# Mutating an antibody Fv against ParE

The target is the plasmid stabilization system protein ParE from Bacteroidota.

Target sequence: MKTKTYSLELSDEAEVDFDKSYEFYSEDSIKVADTFFKQINLGFENIKQNPKSFPIAHNDVRKYVVKKFPFVIYYRIVHAVIQVIAIFHTSRNPEIWNERT

Starting Fv: VH: EVQLVQSGAEVKKPGSSVKVSCKASGGTFRDDAISWVRQAPGQGLEWMGAIMPLFDAANYAQKFQGRVTITADESTSTAYMELSSLRSEDTAVYYCAREEGTTLALHYWGQGTLVTVSS VL: NFMLTQPHSVSESPGKTVTISCTRSSGIINSLDLQWYQQRPGSAPTTVIYEGNKRPSGVPDRFSGSIDSSSNSASLTISGLKTEDEADYYCQSYDYVIYTQVFGGGTKLTVL

Folding the sequences together gives this model.
Amino acid sequence: MKTKTYSLELSDEAEVDFDKSYEFYSEDSIKVADTFFKQINLGFENIKQNPKSFPIAHNDVRKYVVKKFPFVIYYRIVHAVIQVIAIFHTSRNPEIWNERT
Amino acid sequence: EVQLVQSGAEVKKPGSSVKVSCKASGGTFRDDAISWVRQAPGQGLEWMGAIMPLFDAANYAQKFQGRVTITADESTSTAYMELSSLRSEDTAVYYCAREEGTTLALHYWGQGTLVTVSS
Amino acid sequence: NFMLTQPHSVSESPGKTVTISCTRSSGIINSLDLQWYQQRPGSAPTTVIYEGNKRPSGVPDRFSGSIDSSSNSASLTISGLKTEDEADYYCQSYDYVIYTQVFGGGTKLTVL
């Protein structure tokens, strides 16, 4: 049995989202920052394994809630490519990433 | 060394509430999630909810939503689980458990707190 | 939301090998978020496998974990079975849709 293979790409804005959040945590605790990094990467792997199983946030954008951290990975599926468009703290307004689509 | 010590056994009447404490020592209390897991006599493990003390953010299993409140006090390194509107089927051993570092595994468990609900 | 299904009980003789299955009902099983716990009578659970196949410090290498994508299941294998391995075993994963930790129903291992 063969499963559909997806690739995952971060937008430039999503890379910046991640970098800022990682730097924020690393100033407080490198252990917390490394845990955040691992949970984000686990999130990417979970999305790649079953990209259509996570809830729709708006239109064709889906959301994945990061475990342990109040962050959401926003992504969309274009053919066999998963496009990560934002990695936001849950307190942020999702309209900010909506302009990225 | 990480250790979780829970409050002692309790006997409660139906309709009342119980609040179980879980004092953590070792490691950094604020950095790891504390889960609450219960086990009725002769039954399996049932996850109730968790808190991430760093964010003062709790989430709950749907079954317990509205009846359970999980809190943490960083100043005492203690997590609490309060279950309200108790019924006889809430008789169980209640465990706190702590995720370690970057894993999702519950590596550290408290000794358990027996809560008996009887009239 | 999904369930993890385990056999209710398994038994095997000392020195032999036993395998305990854990089948996920919906969605693809993910080794990165699959744990196994051992619970001896009267005791709290302890981790024997995390992230599908990793052992915590102190867990003997006769405990191993694996994933079978074709059956959407995980397995805990205990070789060289010892009488102290007699316990309840639970698999556990995380439901990222409803944000819940999910335990399997548990398997009672009897060592005869």

All structures and outcomes here are computational predictions, and none has been confirmed by experiment.

## Step 1: H:Asp32 to Asn, H:Glu99 to Thr and H:Gly101 to Ile

In the antibody (heavy chain H:, light chain L:, each numbered sequentially), H:Asp32 forms a salt bridge with target Lys31. H:Glu99 pairs with target Lys67 and Lys68, and H:Gly101 makes a backbone hydrogen bond to Lys68.

The triple mutant ranks far worse than the starting design and cannot be placed reliably on ParE. Losing acidic partners for the lysines is a plausible cause, although no single mutation can be blamed.

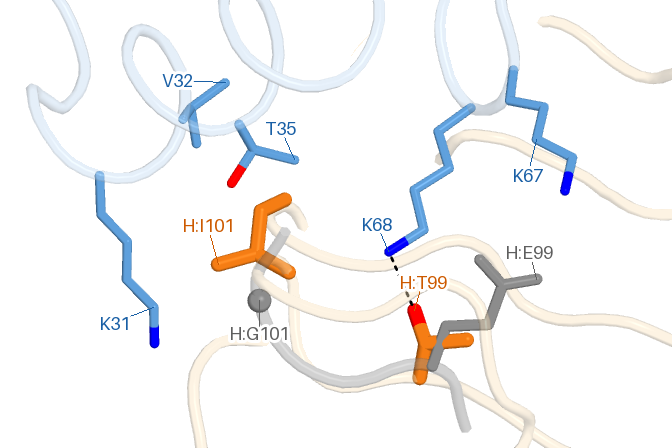
H:Gly101 to Ile and H:Glu99 to Thr, with old side chains gray, new ones orange, and target Lys31, Val32, Thr35, Lys67 and Lys68 blue. Throughout, dashed lines are the polar contacts of just the one model drawn; only those that persist from model to model count as bonds in the text.

## Step 2: H:Thr102 to Pro

H:Thr102 in CDR-H3 rests against target Thr35 and Lys38 and makes a backbone hydrogen bond to Gln39.

Proline is predicted to diminish binding greatly, leaving the pose uncertain. It lacks an amide hydrogen and restricts the backbone, which may disturb the loop's fit against this helix.

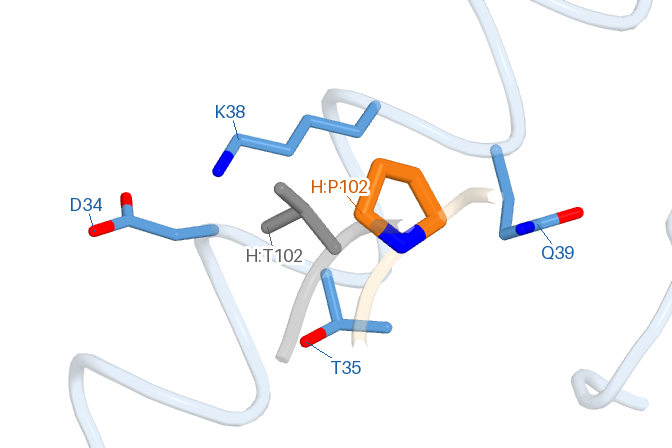
H:Thr102 to Pro beside target Asp34, Thr35, Lys38 and Gln39.

## Step 3: H:Phe55 to Val, H:Thr102 to Ser and H:Leu104 to Lys

H:Phe55 in CDR-H2 sits against target Tyr25, Phe69 and Pro70. H:Thr102 meets target Thr35, Lys38 and Gln39, while H:Leu104 touches Lys67.

This variant scores far below the running best and has no dependable pose. Valine may underfill the aromatic patch, and the new lysine may repel target Lys67, but the effects are not separated.

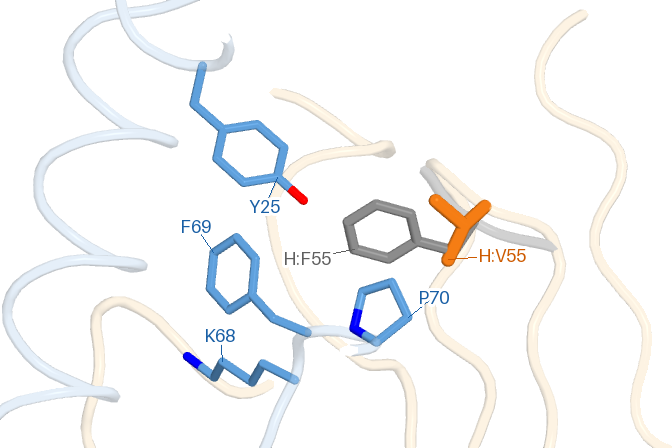
H:Phe55 to Val, laid onto the earlier pose, with target Tyr25, Lys68, Phe69 and Pro70.

## Step 4: L:Tyr96 to Leu

L:Tyr96 in CDR-L3 hydrogen bonds to target Asn46 and lies against target Phe54 and Tyr64.

Leucine ranks far worse, and its contacts cannot be assigned. Hydrophobicity alone seems insufficient here, so the ring, the hydroxyl or both probably matter.

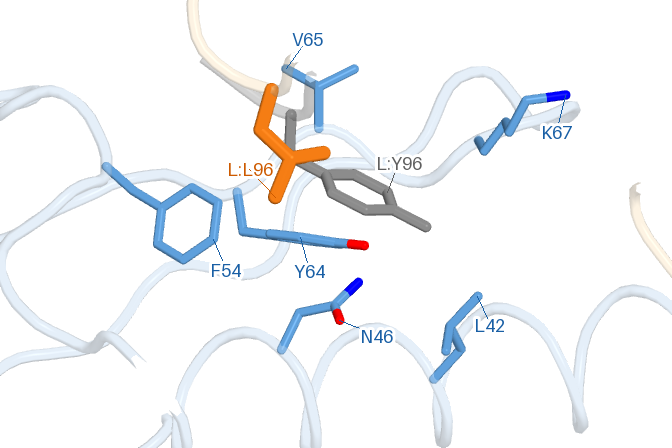
L:Tyr96 to Leu, laid onto the earlier pose, with target Leu42, Asn46, Phe54, Tyr64, Val65 and Lys67.

## Step 5: H:Glu100 to Lys

H:Glu100 in CDR-H3 makes no consistent contact with ParE.

Reversing its charge sharply diminishes predicted binding, and no clear pose emerges. Direct contacts do not explain this; the acid may support the loop or complement the lysine-rich target surface from a distance.

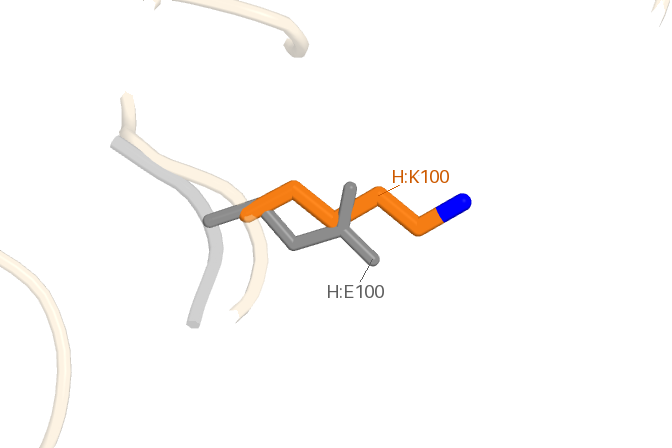
H:Glu100 to Lys, laid onto the earlier pose, with no target residue near enough to draw.

## Step 6: H:Met52 to Phe, L:Ile28 to Thr and L:Leu32 to Glu

H:Met52 in CDR-H2 contacts target Lys68. In CDR-L1, L:Ile28 grazes target Gln49 and Asn50, and L:Leu32 lies against Leu42 and Glu45.

The combination scores far below the running best, with its placement unresolved. Repulsion between L:Glu32 and target Glu45 is one possible cause, though this step does not isolate it.

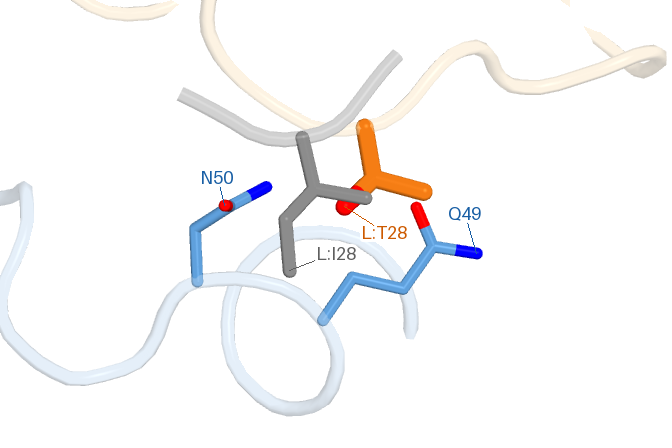
L:Ile28 to Thr near target Gln49 and Asn50.

## Step 7: L:Gln101 to Tyr

L:Gln101 in CDR-L3 only just reaches target Lys67.

Tyrosine ranks far worse and yields no trustworthy pose, perhaps because its ring crowds the space beside the lysine. The starting design remains the running best.

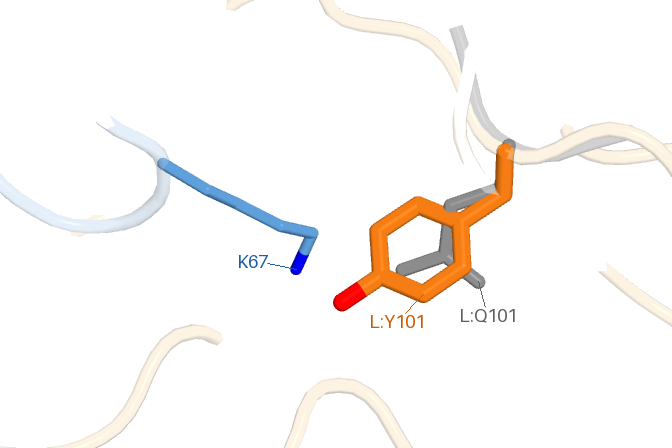
L:Gln101 to Tyr, laid onto the earlier pose, with target Lys67.

## Step 8: L:Gln101 to Glu

The same glutamine, at the fringe of target Lys67, becomes an acid of similar size.

The mutation is predicted to boost binding and enters the running best. L:Glu101 forms a salt bridge with Lys67, so adding charge without bulk is the likely benefit. Elsewhere, H:Asp31 meets target Lys31, H:Arg98 brings a like charge near that lysine, and H:Gly101 loses its hydrogen bond to Lys68.

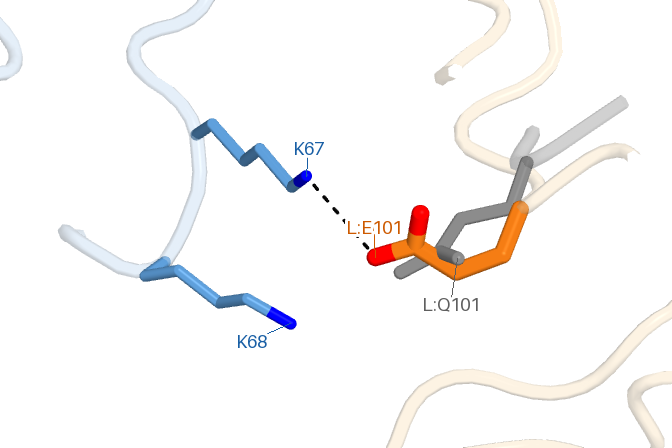
L:Gln101 to Glu with target Lys67 and Lys68.

## Step 9: H:Leu54 to Phe

H:Leu54 in CDR-H2 rests on target Val32.

Phenylalanine scores above the running best and is carried forward. It keeps Val32 and also reaches target Tyr25 and Asp28, although H:Asp31 loses its packing against Lys31. The broad ring probably covers this helical surface more fully.

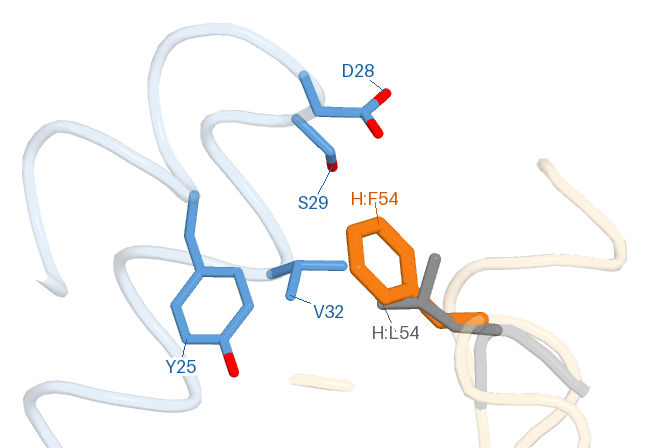
H:Leu54 to Phe with target Tyr25, Asp28, Ser29 and Val32.

## Step 10: H:Met52 to Phe

In the running best, H:Met52 only brushes target Lys68.

The variant ranks about the same and is set aside. The ring lies against target Lys68 and Phe69, but the added contact brings no evident gain.

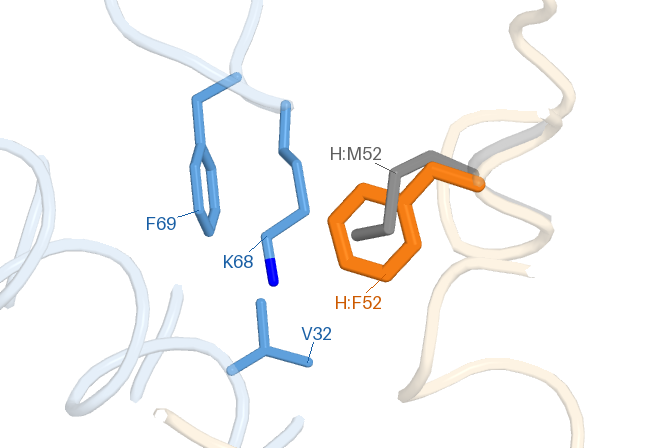
H:Met52 to Phe with target Val32, Lys68 and Phe69.

## Step 11: H:Met52 to Phe, H:Thr103 to Asp and L:Leu32 to Gly

H:Met52 lightly touches target Lys68, and H:Thr103 in CDR-H3 grazes Lys38 and Lys68. L:Leu32 contacts target Leu42 and Glu45.

Together the mutations rank better, and all three join the running best. H:Phe52 meets target Lys68 and Phe69, H:Asp103 only skims Lys38, and L:Gly32 has no persistent contact. H:Asp31 and H:Thr102 gain packing against target Lys31 and Lys38, respectively, while L:Asp33 loses a salt bridge to Lys67.

Since H:Phe52 alone is neutral, the gain appears to need at least one of the other mutations. Aspartate may suit the nearby positive charge, or glycine may let the loops settle differently.

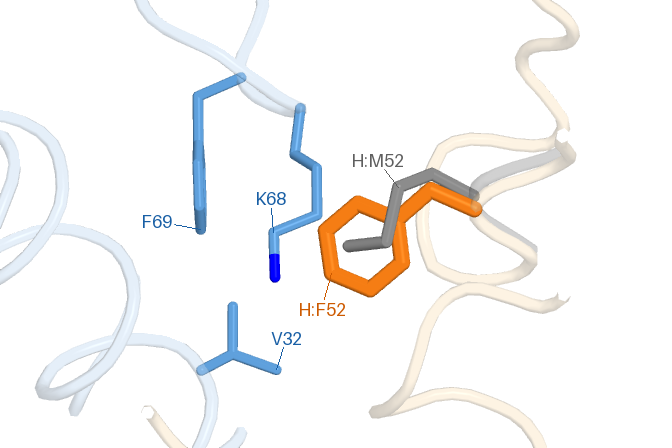
H:Met52 to Phe beside target Val32, Lys68 and Phe69.

## Step 12: L:Tyr94 to Gln

L:Tyr94 in CDR-L3 lies against target Lys67.

Glutamine scores below the running best. It still touches Lys67 and adds a hydrogen bond to it, and L:Tyr99 also gains contact there, but H:Glu99 loses packing against target Lys68. An aromatic face may support the hydrocarbon stem of Lys67 better than a flexible amide does.

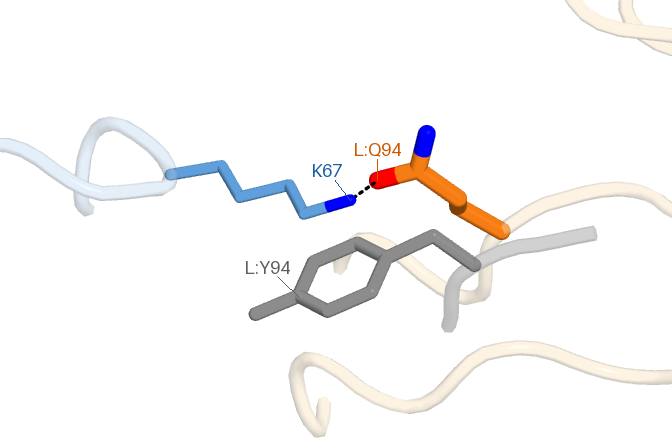
L:Tyr94 to Gln with target Lys67.

## Step 13: L:Ile28 to Leu

L:Ile28 now rests against target Asn50.

Predicted binding is essentially unchanged, and isoleucine stays. Leucine touches target Met1, Thr3 and Gln49 instead, while L:Tyr96 gains contact with target Phe54. This looks like an even trade of contacts.

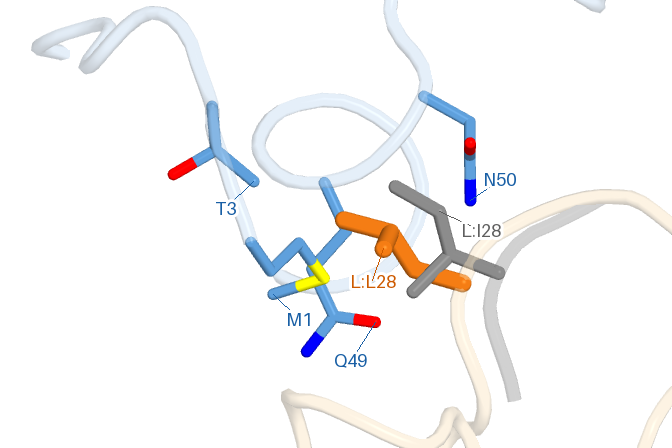
L:Ile28 to Leu with target Met1, Thr3, Gln49 and Asn50.

## Step 14: L:Tyr94 to Ala

The side chain of L:Tyr94, which flanks target Lys67, is cut back to a methyl group.

Alanine ranks worse and hardly reaches the lysine. L:Asp33 regains its salt bridge to Lys67, L:Tyr99 shifts from target Val65 to Lys67, and L:Ile28 leaves Asn50. As with glutamine, the missing ring is the likely cost.

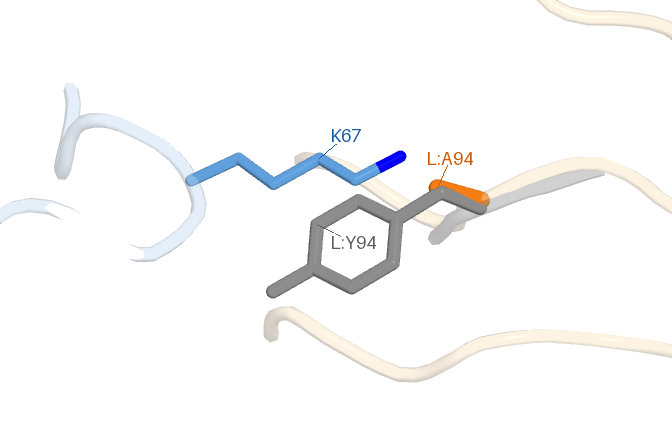
L:Tyr94 to Ala with target Lys67.

## Step 15: H:Asp32 to Ile, H:Phe55 to Met and H:Thr102 to Val

H:Asp32 pairs with target Lys31, and H:Phe55 covers Tyr25, Phe69 and Pro70. H:Thr102 now contacts target Asp34 and Lys38, with a backbone hydrogen bond to the latter.

Predicted binding diminishes steeply, and the complex has no reliable arrangement. A charge, a ring and a hydroxyl disappear together, and any of these losses could contribute.

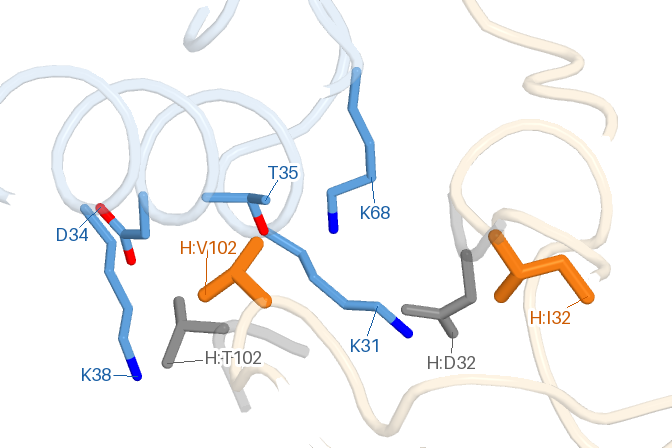
H:Thr102 to Val and H:Asp32 to Ile, laid onto the earlier pose, with target Lys31, Asp34, Thr35, Lys38 and Lys68.

## Step 16: H:Phe54 to Leu

H:Phe54, which spans target Tyr25, Asp28 and Val32, returns to leucine.

The reversion scores below the running best. Leucine keeps only Val32; elsewhere, L:Ile28 loses target Asn50 and L:Asp33 pairs with Lys67. This supports the inference that the ring's wider reach matters.

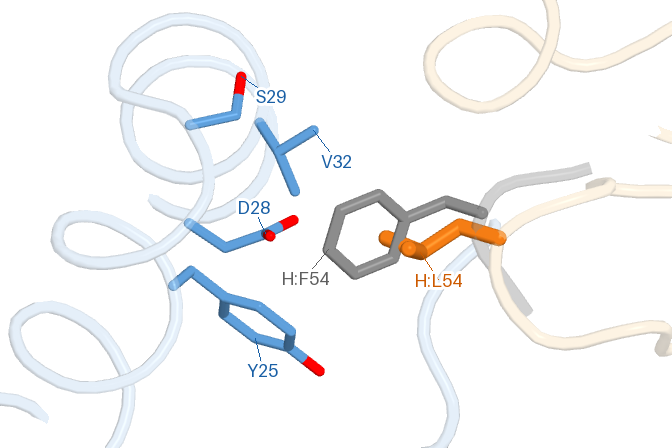
H:Phe54 to Leu with target Tyr25, Asp28, Ser29 and Val32.

## Step 17: H:Phe54 to Ile, H:Asp103 to Thr and L:Ile28 to Thr

H:Phe54 contacts target Tyr25, Asp28 and Val32, H:Asp103 skims Lys38, and L:Ile28 rests on Asn50.

This variant ranks far worse. H:Ile54 reaches only target Val32, H:Thr103 still grazes Lys38, and L:Thr28 hydrogen bonds to Asn50. H:Thr102 loses its packing against Lys38. A restored salt bridge from L:Asp33 to target Lys67 and relief of the like-charge approach of L:Lys54 to Lys38 evidently do not compensate. Losing the ring probably contributes, but its share is unknown.

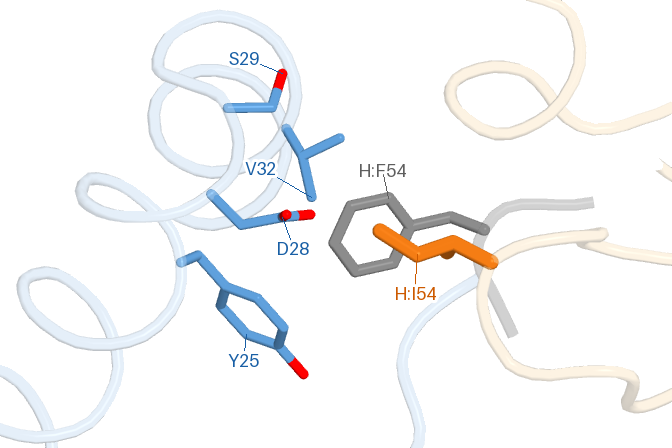
H:Phe54 to Ile with target Tyr25, Asp28, Ser29 and Val32.

## The final design

The overall best is the design from step 11. It carries H:Met52 to Phe, H:Leu54 to Phe, H:Thr103 to Asp, L:Leu32 to Gly and L:Gln101 to Glu. It ranks far better than the start, and its interface is predicted with confidence.

Final Fv: VH: EVQLVQSGAEVKKPGSSVKVSCKASGGTFRDDAISWVRQAPGQGLEWMGAIFPFFDAANYAQKFQGRVTITADESTSTAYMELSSLRSEDTAVYYCAREEGTDLALHYWGQGTLVTVSS VL: NFMLTQPHSVSESPGKTVTISCTRSSGIINSGDLQWYQQRPGSAPTTVIYEGNKRPSGVPDRFSGSIDSSSNSASLTISGLKTEDEADYYCQSYDYVIYTEVFGGGTKLTVL

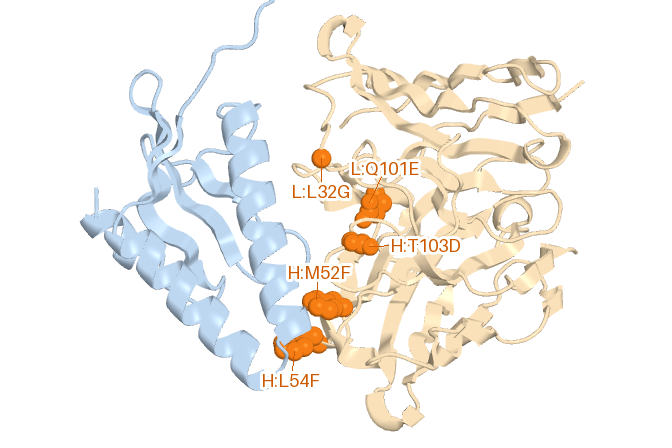
The final complex, with ParE pale blue, the Fv pale orange and side chains that differ from the start as orange spheres.

## What ParE wants from a binder

The predictions favor acids facing the target's lysines: H:Asp32 at Lys31, H:Glu99 at Lys68, L:Glu51 at Lys38 and L:Glu101 at Lys67. Only the last is tested by single mutations. H:Arg30 supplies the opposite pairing with target Asp28.

They also favor aromatic side chains. Single mutations support H:Phe54 over target Tyr25, Asp28 and Val32, L:Tyr94 beside Lys67, and L:Tyr96, which finally lies against Leu42, Tyr64 and Lys67. H:Phe55 covers target Tyr25, Phe69 and Pro70, though its support comes from combined mutations. H:Asp103 and L:Gly32 are likewise favored only as a set with H:Phe52. Taken alone, Met or Phe serves about equally at H:52, as does Ile or Leu at L:28.

The predictions argue against proline at H:102, lysine at H:100, tyrosine at L:101, and replacing the rings at H:54, L:94 or L:96 with smaller side chains. Added contacts alone do not ensure a better rank; the clearest gains come from matching a target lysine with an acid and covering the surface around target Tyr25 with a ring.